Researcher: Which surface of the target does this antibody Fv cover? The target is a DUF1540 domain-containing protein from an Acholeplasmataceae bacterium.

Target sequence: MPRLKCGVDTCTYWHEQYCVRDGILVKGETALSEAETKCSSYRFGDRKATDRSYKFEIGKIGDPKFLDVNCEAVYCVYNKRRICHAEDIKIDGSRARRSSETFCSSFDLKKSSV

Starting design: VH: QVQLVQSGAEVKKPGSSVKVSCKASGGTSRSKSIHWVRQAPGQGLEWMGEIFPTYDEADYNQRFKGRVTITADESTSTAYMELSSLRSEDTAVYYCARSEILPDMGLRFIWGQGTLVTVSS VL: DIVMTQTPLSLSVTPGQPASISCRSSQSLDLGDGYTDVHWYLQKPGQSPQLLIYEVSNRASGVPDRFSGSGSGTDFTLKISRVEAEDVGVYYCMQSLLTPWTFGQGTKLEIK

This is the structural model for those sequences.
Amino acid sequence: MPRLKCGVDTCTYWHEQYCVRDGILVKGETALSEAETKCSSYRFGDRKATDRSYKFEIGKIGDPKFLDVNCEAVYCVYNKRRICHAEDIKIDGSRARRSSETFCSSFDLKKSSV
Amino acid sequence: QVQLVQSGAEVKKPGSSVKVSCKASGGTSRSKSIHWVRQAPGQGLEWMGEIFPTYDEADYNQRFKGRVTITADESTSTAYMELSSLRSEDTAVYYCARSEILPDMGLRFIWGQGTLVTVSS
Amino acid sequence: DIVMTQTPLSLSVTPGQPASISCRSSQSLDLGDGYTDVHWYLQKPGQSPQLLIYEVSNRASGVPDRFSGSGSGTDFTLKISRVEAEDVGVYYCMQSLLTPWTFGQGTKLEIK
């Protein structure tokens, strides 16, 4: 379960560099570079999430979060069985207004062994 | 232990639509995909698409895009597949399946019992 | 789409004898990470498909050890060391590397 850092500050689920969802889905099944990935769990929002399923306690805000990362980017070295096994990942796309403008900046392409 | 229970058989006329349900019971419903696969009489298996209910994200086999809609309702642990503009060649058994990775068992598909949809004039 | 091609499409076997089913993909399914997303299913008469082998060679829970899988790249094989009457049905290989997920045409196994 990776530790997620998120730079997508236009997402309604973004809070102080982390994601307040239980997990995310990264798309980009044919991706060979980070730019071809996206966080499909992105939702544009001027206001940050205040729904009842999301709660902070005093002293917990800003703590790093480990998330389930389901990932379709099968050519990434961290992808095993469509699950991300990296220790740390970063989702980027500052000022994105749609999921296609987000990307996994931790993407690293598998290479054929010789 | 997860079980998938599908809605009953249906008989439809060409040009109509069908909506098949697939209810998961037992086990966890945590962020796993639900797949739809069909099998025409005497034929092989054909993947139609999948949905990730937690994210309300569906992917479709391009062959069915425009005619198939896959949805889910997390509150009832039920996924739906709707196929529109039915033709006689859409006569098939429609299966739902849930993919899981189990620590001691690896990758699994847990299949529903199937729903026969017959399209006839 | 990745095409999965099975041979033979029909197989008639005397009980106790071995059986072998081949599956070939239209492109390599190896990505060099130690996992190959090829799976084998058995559909017994009147039943839903059930998983036999996942990721080339791993038997699913409850599957007898007379079933084995092997292969790499584009060529994969399911073997039954001693066919029993309960093994009748249609066998499918399937790839889950890229969408659409695709199945082989099926191999019908019958008892002589």
């Amino acid at each position: 379960m990776p530790r997620l850092k998120c730079g997508v500050d236009t997402c309604t689920y973004w809070h102080e560099q982390y994601c307040v969802r239980d997990g995310i889905l990264v798309k980009g099944e044919t991706a060979l570079s980070e730019a071809e990935t996206k966080c499909s769990s992105y939702r544009f929002g001027d206001r940050k999430a205040t729904d009842r399923s999301y709660k902070f306690e005093i002293g917990k805000i800003g703590d790093p979060k480990f998330l389930d990362v389901n990932c379709e980017a099968v050519y990434c070295v961290y992808n095993k069985r469509r699950i991300c096994h990296a220790e740390d990942i970063k989702i980027d796309g500052s000022r994105a207004r749609r999921s296609s403008e987000t990307f996994c900046s931790s993407f690293d392409l598998k290479k054929s062994s010789v | 232990q997860v079980q998938l229970v599908q809605s009953g058989a249906e008989v439809k006329k060409p040009g109509s639509s069908v909506k098949v349900s697939c209810k998961a019971s037992g086990g966890t419903s945590r962020s796993k995909s639900i797949h739809w696969v069909r099998q025409a009489p005497g034929q092989g298996l054909e993947w139609m698409g999948e949905i990730f209910p937690t994210y309300d994200e569906a992917d479709y086999n391009q062959r069915f895009k425009g005619r198939v809609t896959i949805t889910a309702d997390e509150s009832t642990s039920t996924a739906y597949m709707e196929l529109s503009s039915l033709r006689s060649e859409d006569t098939a058994v429609y299966y739902c399946a849930r993919s899981e990775i189990l620590p001691d068992m690896g990758l699994r598909f847990i299949w529903g019992q199937g729903t026969l949809v017959t399209v006839s004039s | 789409d990745i095409v999965m091609t099975q041979t033979p499409l029909s197989l008639s076997v005397t009980p106790g004898q071995p059986a072998s089913i081949s599956c070939r993909s239209s492109q390599s399914l190896d990505l060099g990470d130690g996992y190959t997303d090829v799976h084998w299913y058995l559909q017994k008469p009147g039943q839903s498909p059930q998983l036999l082998i996942y990721e080339v060679s791993n038997r699913a829970s409850g599957v007898p050890d007379r079933f084995s899988g092997s292969g790499s790249g584009t060529d994969f094989t399911l073997k039954i060391s001693r066919v029993e009457a309960e093994d009748v049905g249609v066998y499918y290989c399937m790839q889950s590397l890229l969408t659409p997920w695709t199945f082989g045409q099926g191999t019908k196994l019958e008892i002589k």

Modeller: It covers short strands and neighbouring loops, where hydrophobic side chains lie among charged ones. All structures and outcomes here are computed predictions, with no experimental test behind them. Binder residues carry a VH or VL label, unlabelled residues are the target's, and numbering is sequential along each chain.

Researcher: With the start as the working design, what does VL Y35F/L97F do?

Modeller: Predicted binding is essentially unchanged. In CDR-L1, VL F35 keeps K80 but loses R81. In CDR-L3, VL F97 retains the leucine's V74 packing and backbone hydrogen bond to R82, and adds Y75.

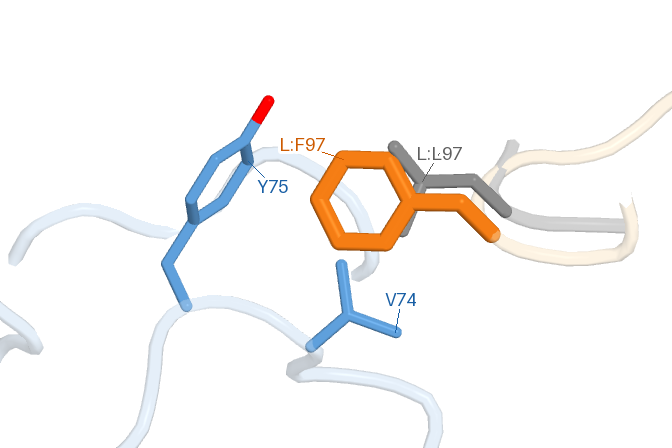
VL L97F is shown with the old side chain gray, the new one orange, and target V74 and Y75 blue. Here and below, any dashes link polar atoms that lie close in one sampled model; a bond that most other predictions lack is treated as absent in the text.

Researcher: What about VL L97Q/L98R?

Modeller: The modelled interaction gets much weaker. The leucines pack on V74 and E29, respectively, and polar replacements may spoil that fit, even with arginine near an acid. The variant cannot be placed reliably, so its contacts are unknown.

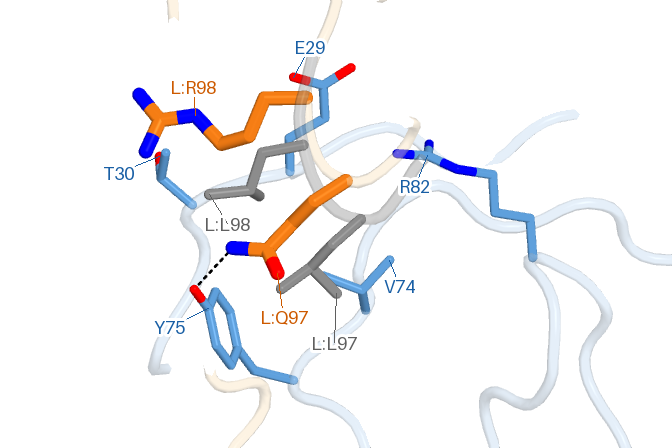
VL L97Q/L98R is shown with target E29, V74, Y75 and R82.

Researcher: And VH Y55F/VL L31P?

Modeller: It is predicted to be harmless, without a gain. VH F55 in CDR-H2 covers G23, I24 and L25 as tyrosine does, suggesting the hydroxyl is dispensable here. VL P31 in CDR-L1 keeps Y75 but gives up V74.

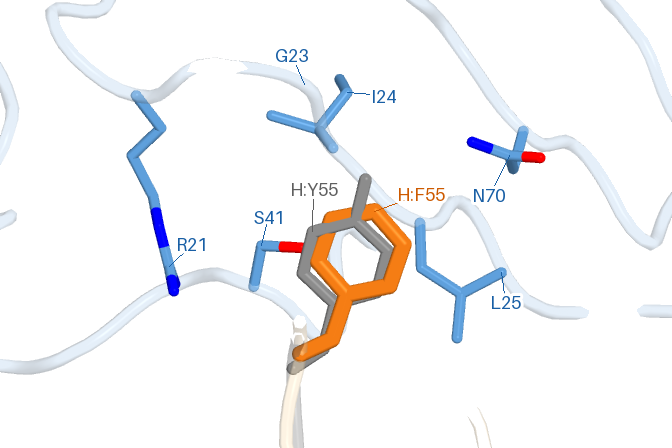
VH Y55F appears beside target G23, I24 and L25.

Researcher: How does VH I101Y/VL L97Y fare?

Modeller: It underperforms badly in silico, with no dependable binding arrangement. VH I101 in CDR-H3 originally rests on R81 and I83, and VL L97 on V74. Either tyrosine might crowd its site.

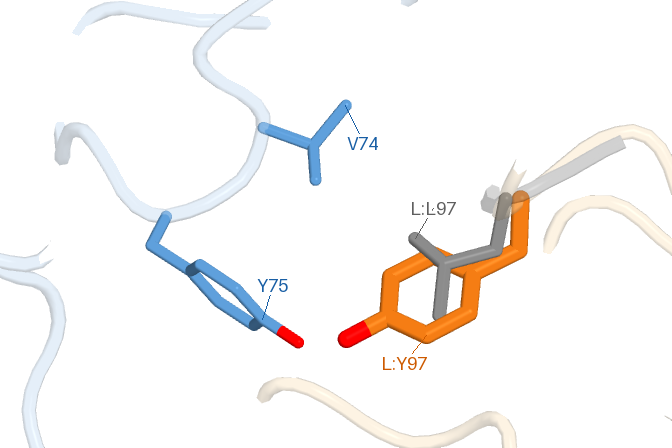
VL L97Y appears with target V74 and Y75.

Researcher: What happens with VL Y35W/L97H?

Modeller: The predicted effect is neutral. VL H97 keeps the R82 backbone bond and trades V74 for packing and a hydrogen bond with Y75, which VL L31 stops touching. VL W35 holds K80 but loses R81, while VH E57 exchanges its K27 salt bridge for a hydrogen bond to S41. Gains and losses may cancel.

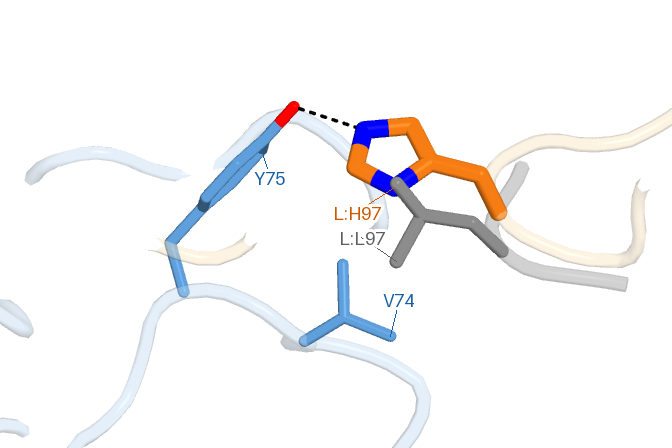
VL L97H is drawn beside target V74 and Y75.

Researcher: And VH Y55F/VL L98F?

Modeller: Predicted binding stays about level. VH F55 again preserves the strand packing. VL F98 extends from E29 onto V74 and Y75, while VL Y35 loses R81, so the wider coverage brings no net benefit.

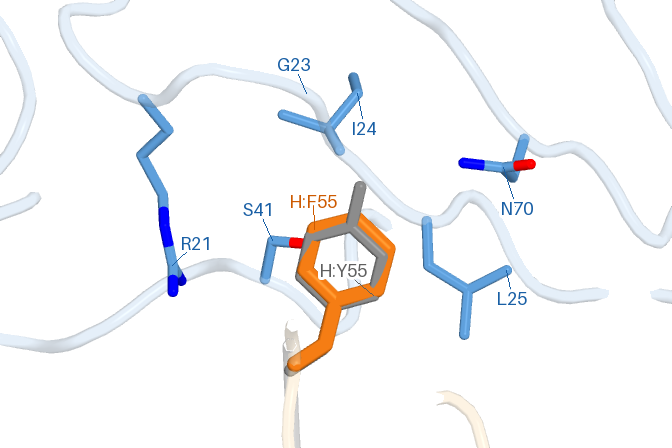
VH Y55F is drawn with target G23, I24 and L25.

Researcher: What does the trial of VL L98Y/W101Q show?

Modeller: The pair is predicted to be very harmful, and no trustworthy complex emerges. Beforehand, VL L98 lies against E29 and VL W101 only grazes R82. The tryptophan might support CDR-L3 or the pairing of the two chains, but target contacts do not explain the drop.

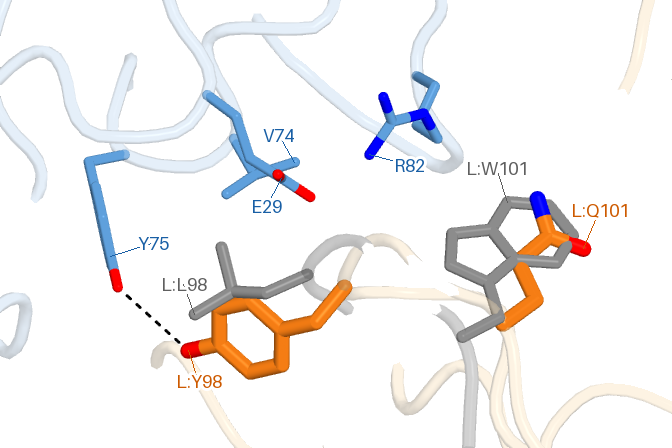
VL L98Y/W101Q appears with target E29, V74, Y75 and R82.

Researcher: How about VH Y55V/VL L31F?

Modeller: It roughly matches the working design in silico. The smaller VH V55 keeps G23 and I24 but loses L25, and VL F31 keeps Y75 but loses V74. VH T54 picks up D22, and VH E57 switches from K27 to S41. Both substituted positions seem to tolerate different shapes.

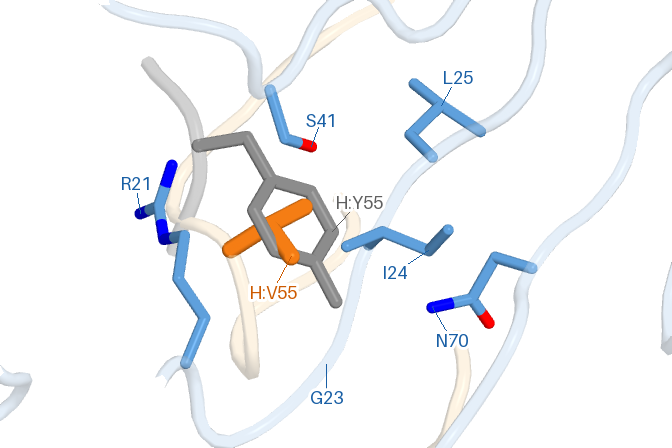
VH Y55V is shown near target G23, I24 and L25.

Researcher: And VH R30E/VL E55H?

Modeller: Predicted binding is sharply reduced, leaving the binder's placement uncertain. The original residues form salt bridges, VH R30 in CDR-H1 with D68 and VL E55 in CDR-L2 with R81. Glutamate could repel D68, and histidine lacks the negative charge that suits R81. Either or both could be responsible.

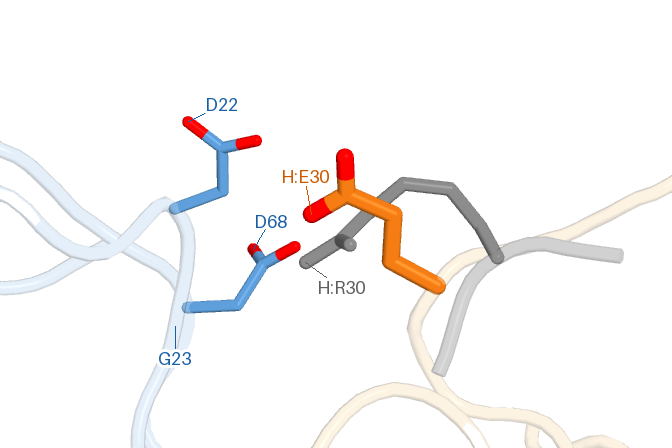
VH R30E is drawn with target D22, G23 and D68.

Researcher: What does VH F52L/T54I do?

Modeller: The modelled interaction holds steady. In CDR-H2, VH L52 keeps the L25 contact and reaches N70, as VH Y55 now does too. VH position 54 stays peripheral, brushing D22 instead of R21.

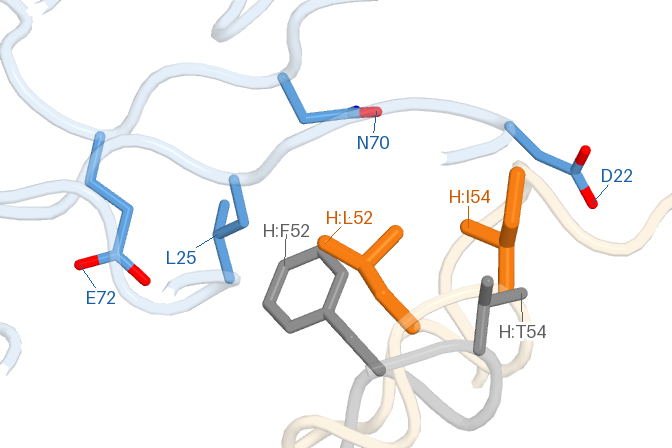
VH F52L/T54I appears with target D22, L25, N70 and E72.

Researcher: And VH R30K/F52L?

Modeller: This is predicted to be harmless, though no better. Neither new residue touches the target consistently, so their D68 bridge and L25 packing are gone. VH E50 no longer sits near the like-charged E72, which may compensate. The D68 bridge does not appear essential.

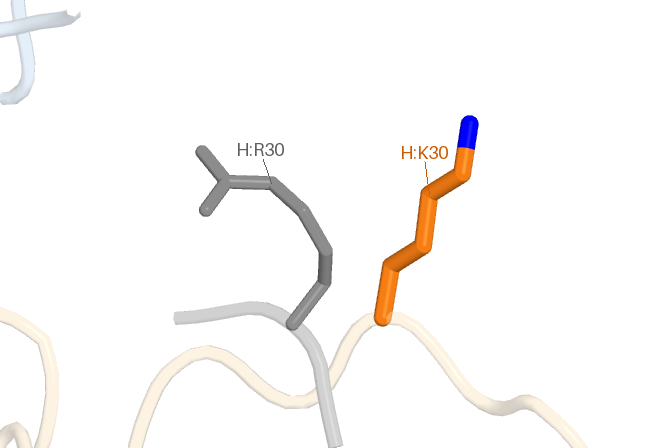
VH R30K is shown with the old binder overlaid on the new pose and no target residue near enough to draw.

Researcher: What about VH I101K/VL L97Y?

Modeller: The predicted effect is strongly negative, with no credible structure to inspect. Lysine would bring positive charge to where isoleucine packs against R81 and I83. However, both trials changing VH I101 also put tyrosine at VL 97, beside V74, so the cause is unresolved. The start remains the working design.

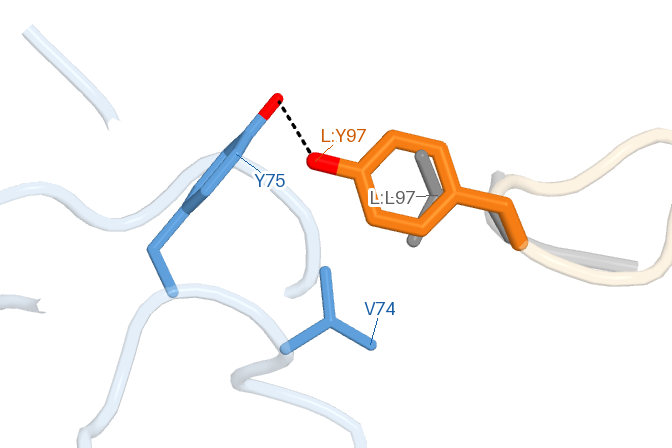
VL L97Y is shown next to target V74 and Y75.

Researcher: How does VH S31H/E57D fare?

Modeller: Predicted binding is improved, and this becomes the working design. In CDR-H1, serine only skims D68 and N70, whereas the larger VH H31 packs against D68 and hydrogen bonds to it. In CDR-H2, the shorter VH D57 keeps the L25 packing and K27 salt bridge, adding a hydrogen bond to S40. Either new bond could contribute, although VL E55 loses its packing on R81.

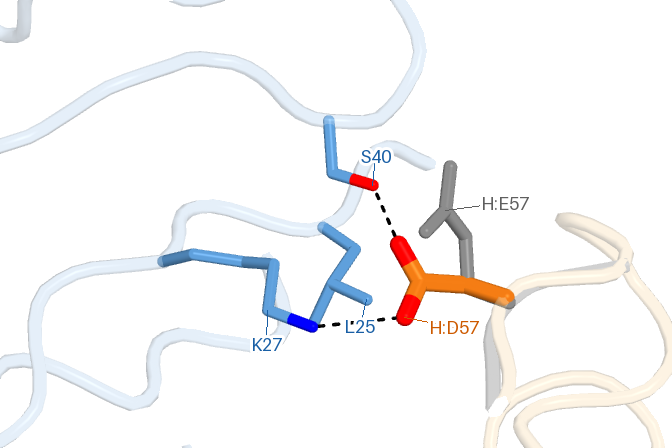
VH E57D is drawn with target L25, K27 and S40.

Researcher: And VH D57L/VL T99V?

Modeller: It falls far below the new working design in silico, and its contacts cannot be read reliably. Leucine cannot reproduce the aspartate's bonds to K27 and S40. VL T99 in CDR-L3 hydrogen bonds to E29 through both backbone and side chain, and valine lacks the hydroxyl. Lost polar pairing is a plausible cause.

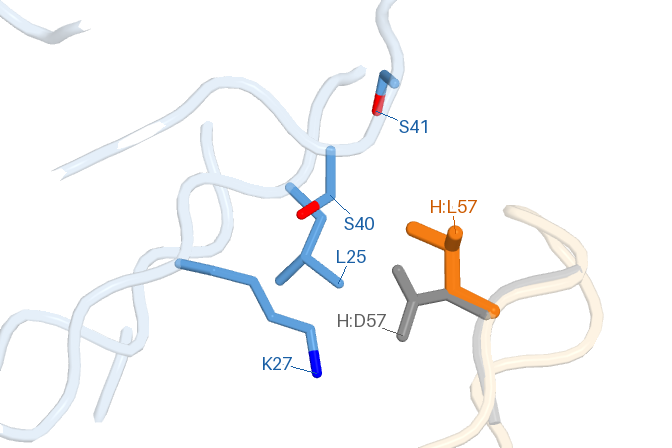
VH D57L appears beside target L25, K27, S40 and S41.

Researcher: What happens with VH F52Y/T54S?

Modeller: The modelled interaction gets stronger, and both substitutions are kept. VH Y52 adds N70 to the L25 contact, while VH S54, like threonine, hardly reaches R21. Leucine at VH 52 also reaches N70 in one trial without a gain, so that contact alone does not explain the result.

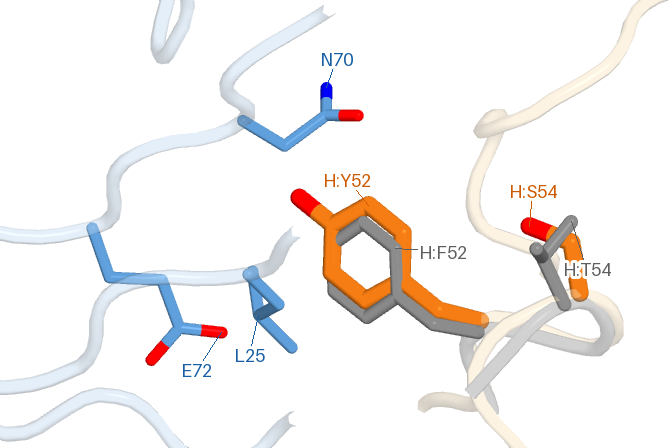
VH F52Y/T54S is shown with target L25, N70 and E72.

Researcher: And VH A58G/VL L31I?

Modeller: The pair is predicted to be helpful and is carried forward. Where alanine only brushes K27, VH G58 makes a backbone hydrogen bond to it, perhaps because glycine lets CDR-H2 adjust. VL I31 covers V74 and Y75 as leucine does. Elsewhere, VH R30 regains a D68 salt bridge and VH L107 meets R81, while some packing on D22, K80 and K110 is lost. Neither substitution can be credited alone.

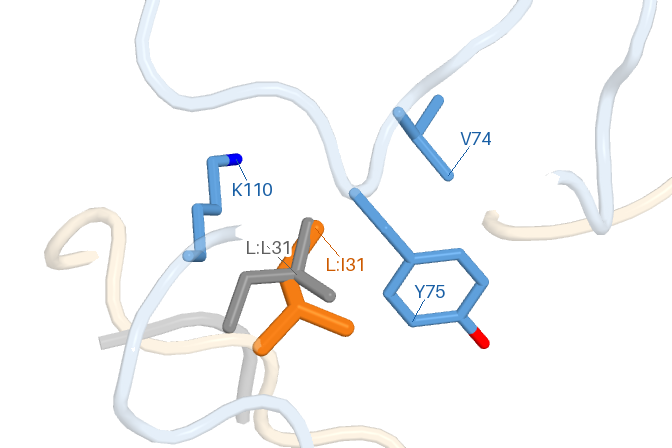
VL L31I is drawn with target V74, Y75 and K110.

Researcher: Which design comes out best overall?

Modeller: The one combining VH S31H/F52Y/T54S/E57D/A58G with VL L31I. It far outperforms the start in silico, with moderate confidence in its predicted interface.

Final design: VH: QVQLVQSGAEVKKPGSSVKVSCKASGGTSRHKSIHWVRQAPGQGLEWMGEIYPSYDDGDYNQRFKGRVTITADESTSTAYMELSSLRSEDTAVYYCARSEILPDMGLRFIWGQGTLVTVSS VL: DIVMTQTPLSLSVTPGQPASISCRSSQSLDIGDGYTDVHWYLQKPGQSPQLLIYEVSNRASGVPDRFSGSGSGTDFTLKISRVEAEDVGVYYCMQSLLTPWTFGQGTKLEIK

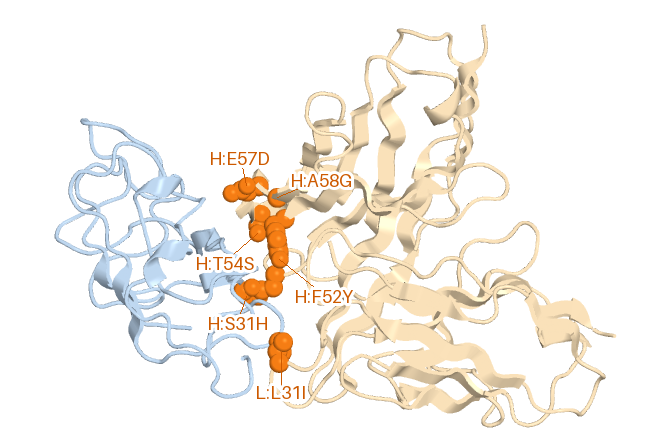
The final complex has the target in pale blue, the binder in pale orange, and side chains that differ from the start as orange spheres.

Researcher: So what does this target want from a binder?

Modeller: The predictions favor hydrophobic packing surrounded by matched polar partners. VH Y52 and Y55 cover the strand around L25, while VL I31 and L97 cover the patch at V74 and Y75, and each position tolerates some other shapes. Acids suit the basic residues: VH D57 and D59 face K27, VL D37 and E55 face R81, and VL D33 faces K110. VH R30 and H31 supply positive charge and hydrogen bonding around D68 and N70, VH G58 offers its backbone to K27, and VL T99 offers a hydroxyl to E29.

The cautions all come from paired substitutions. The predictions argue against making both VL L97 and L98 polar, removing the polar groups at VH 57 and VL 99, or disrupting both charges at VH 30 and VL 55. They also disfavor VL L98Y/W101Q, and VL L97Y combined with tyrosine or lysine at VH 101.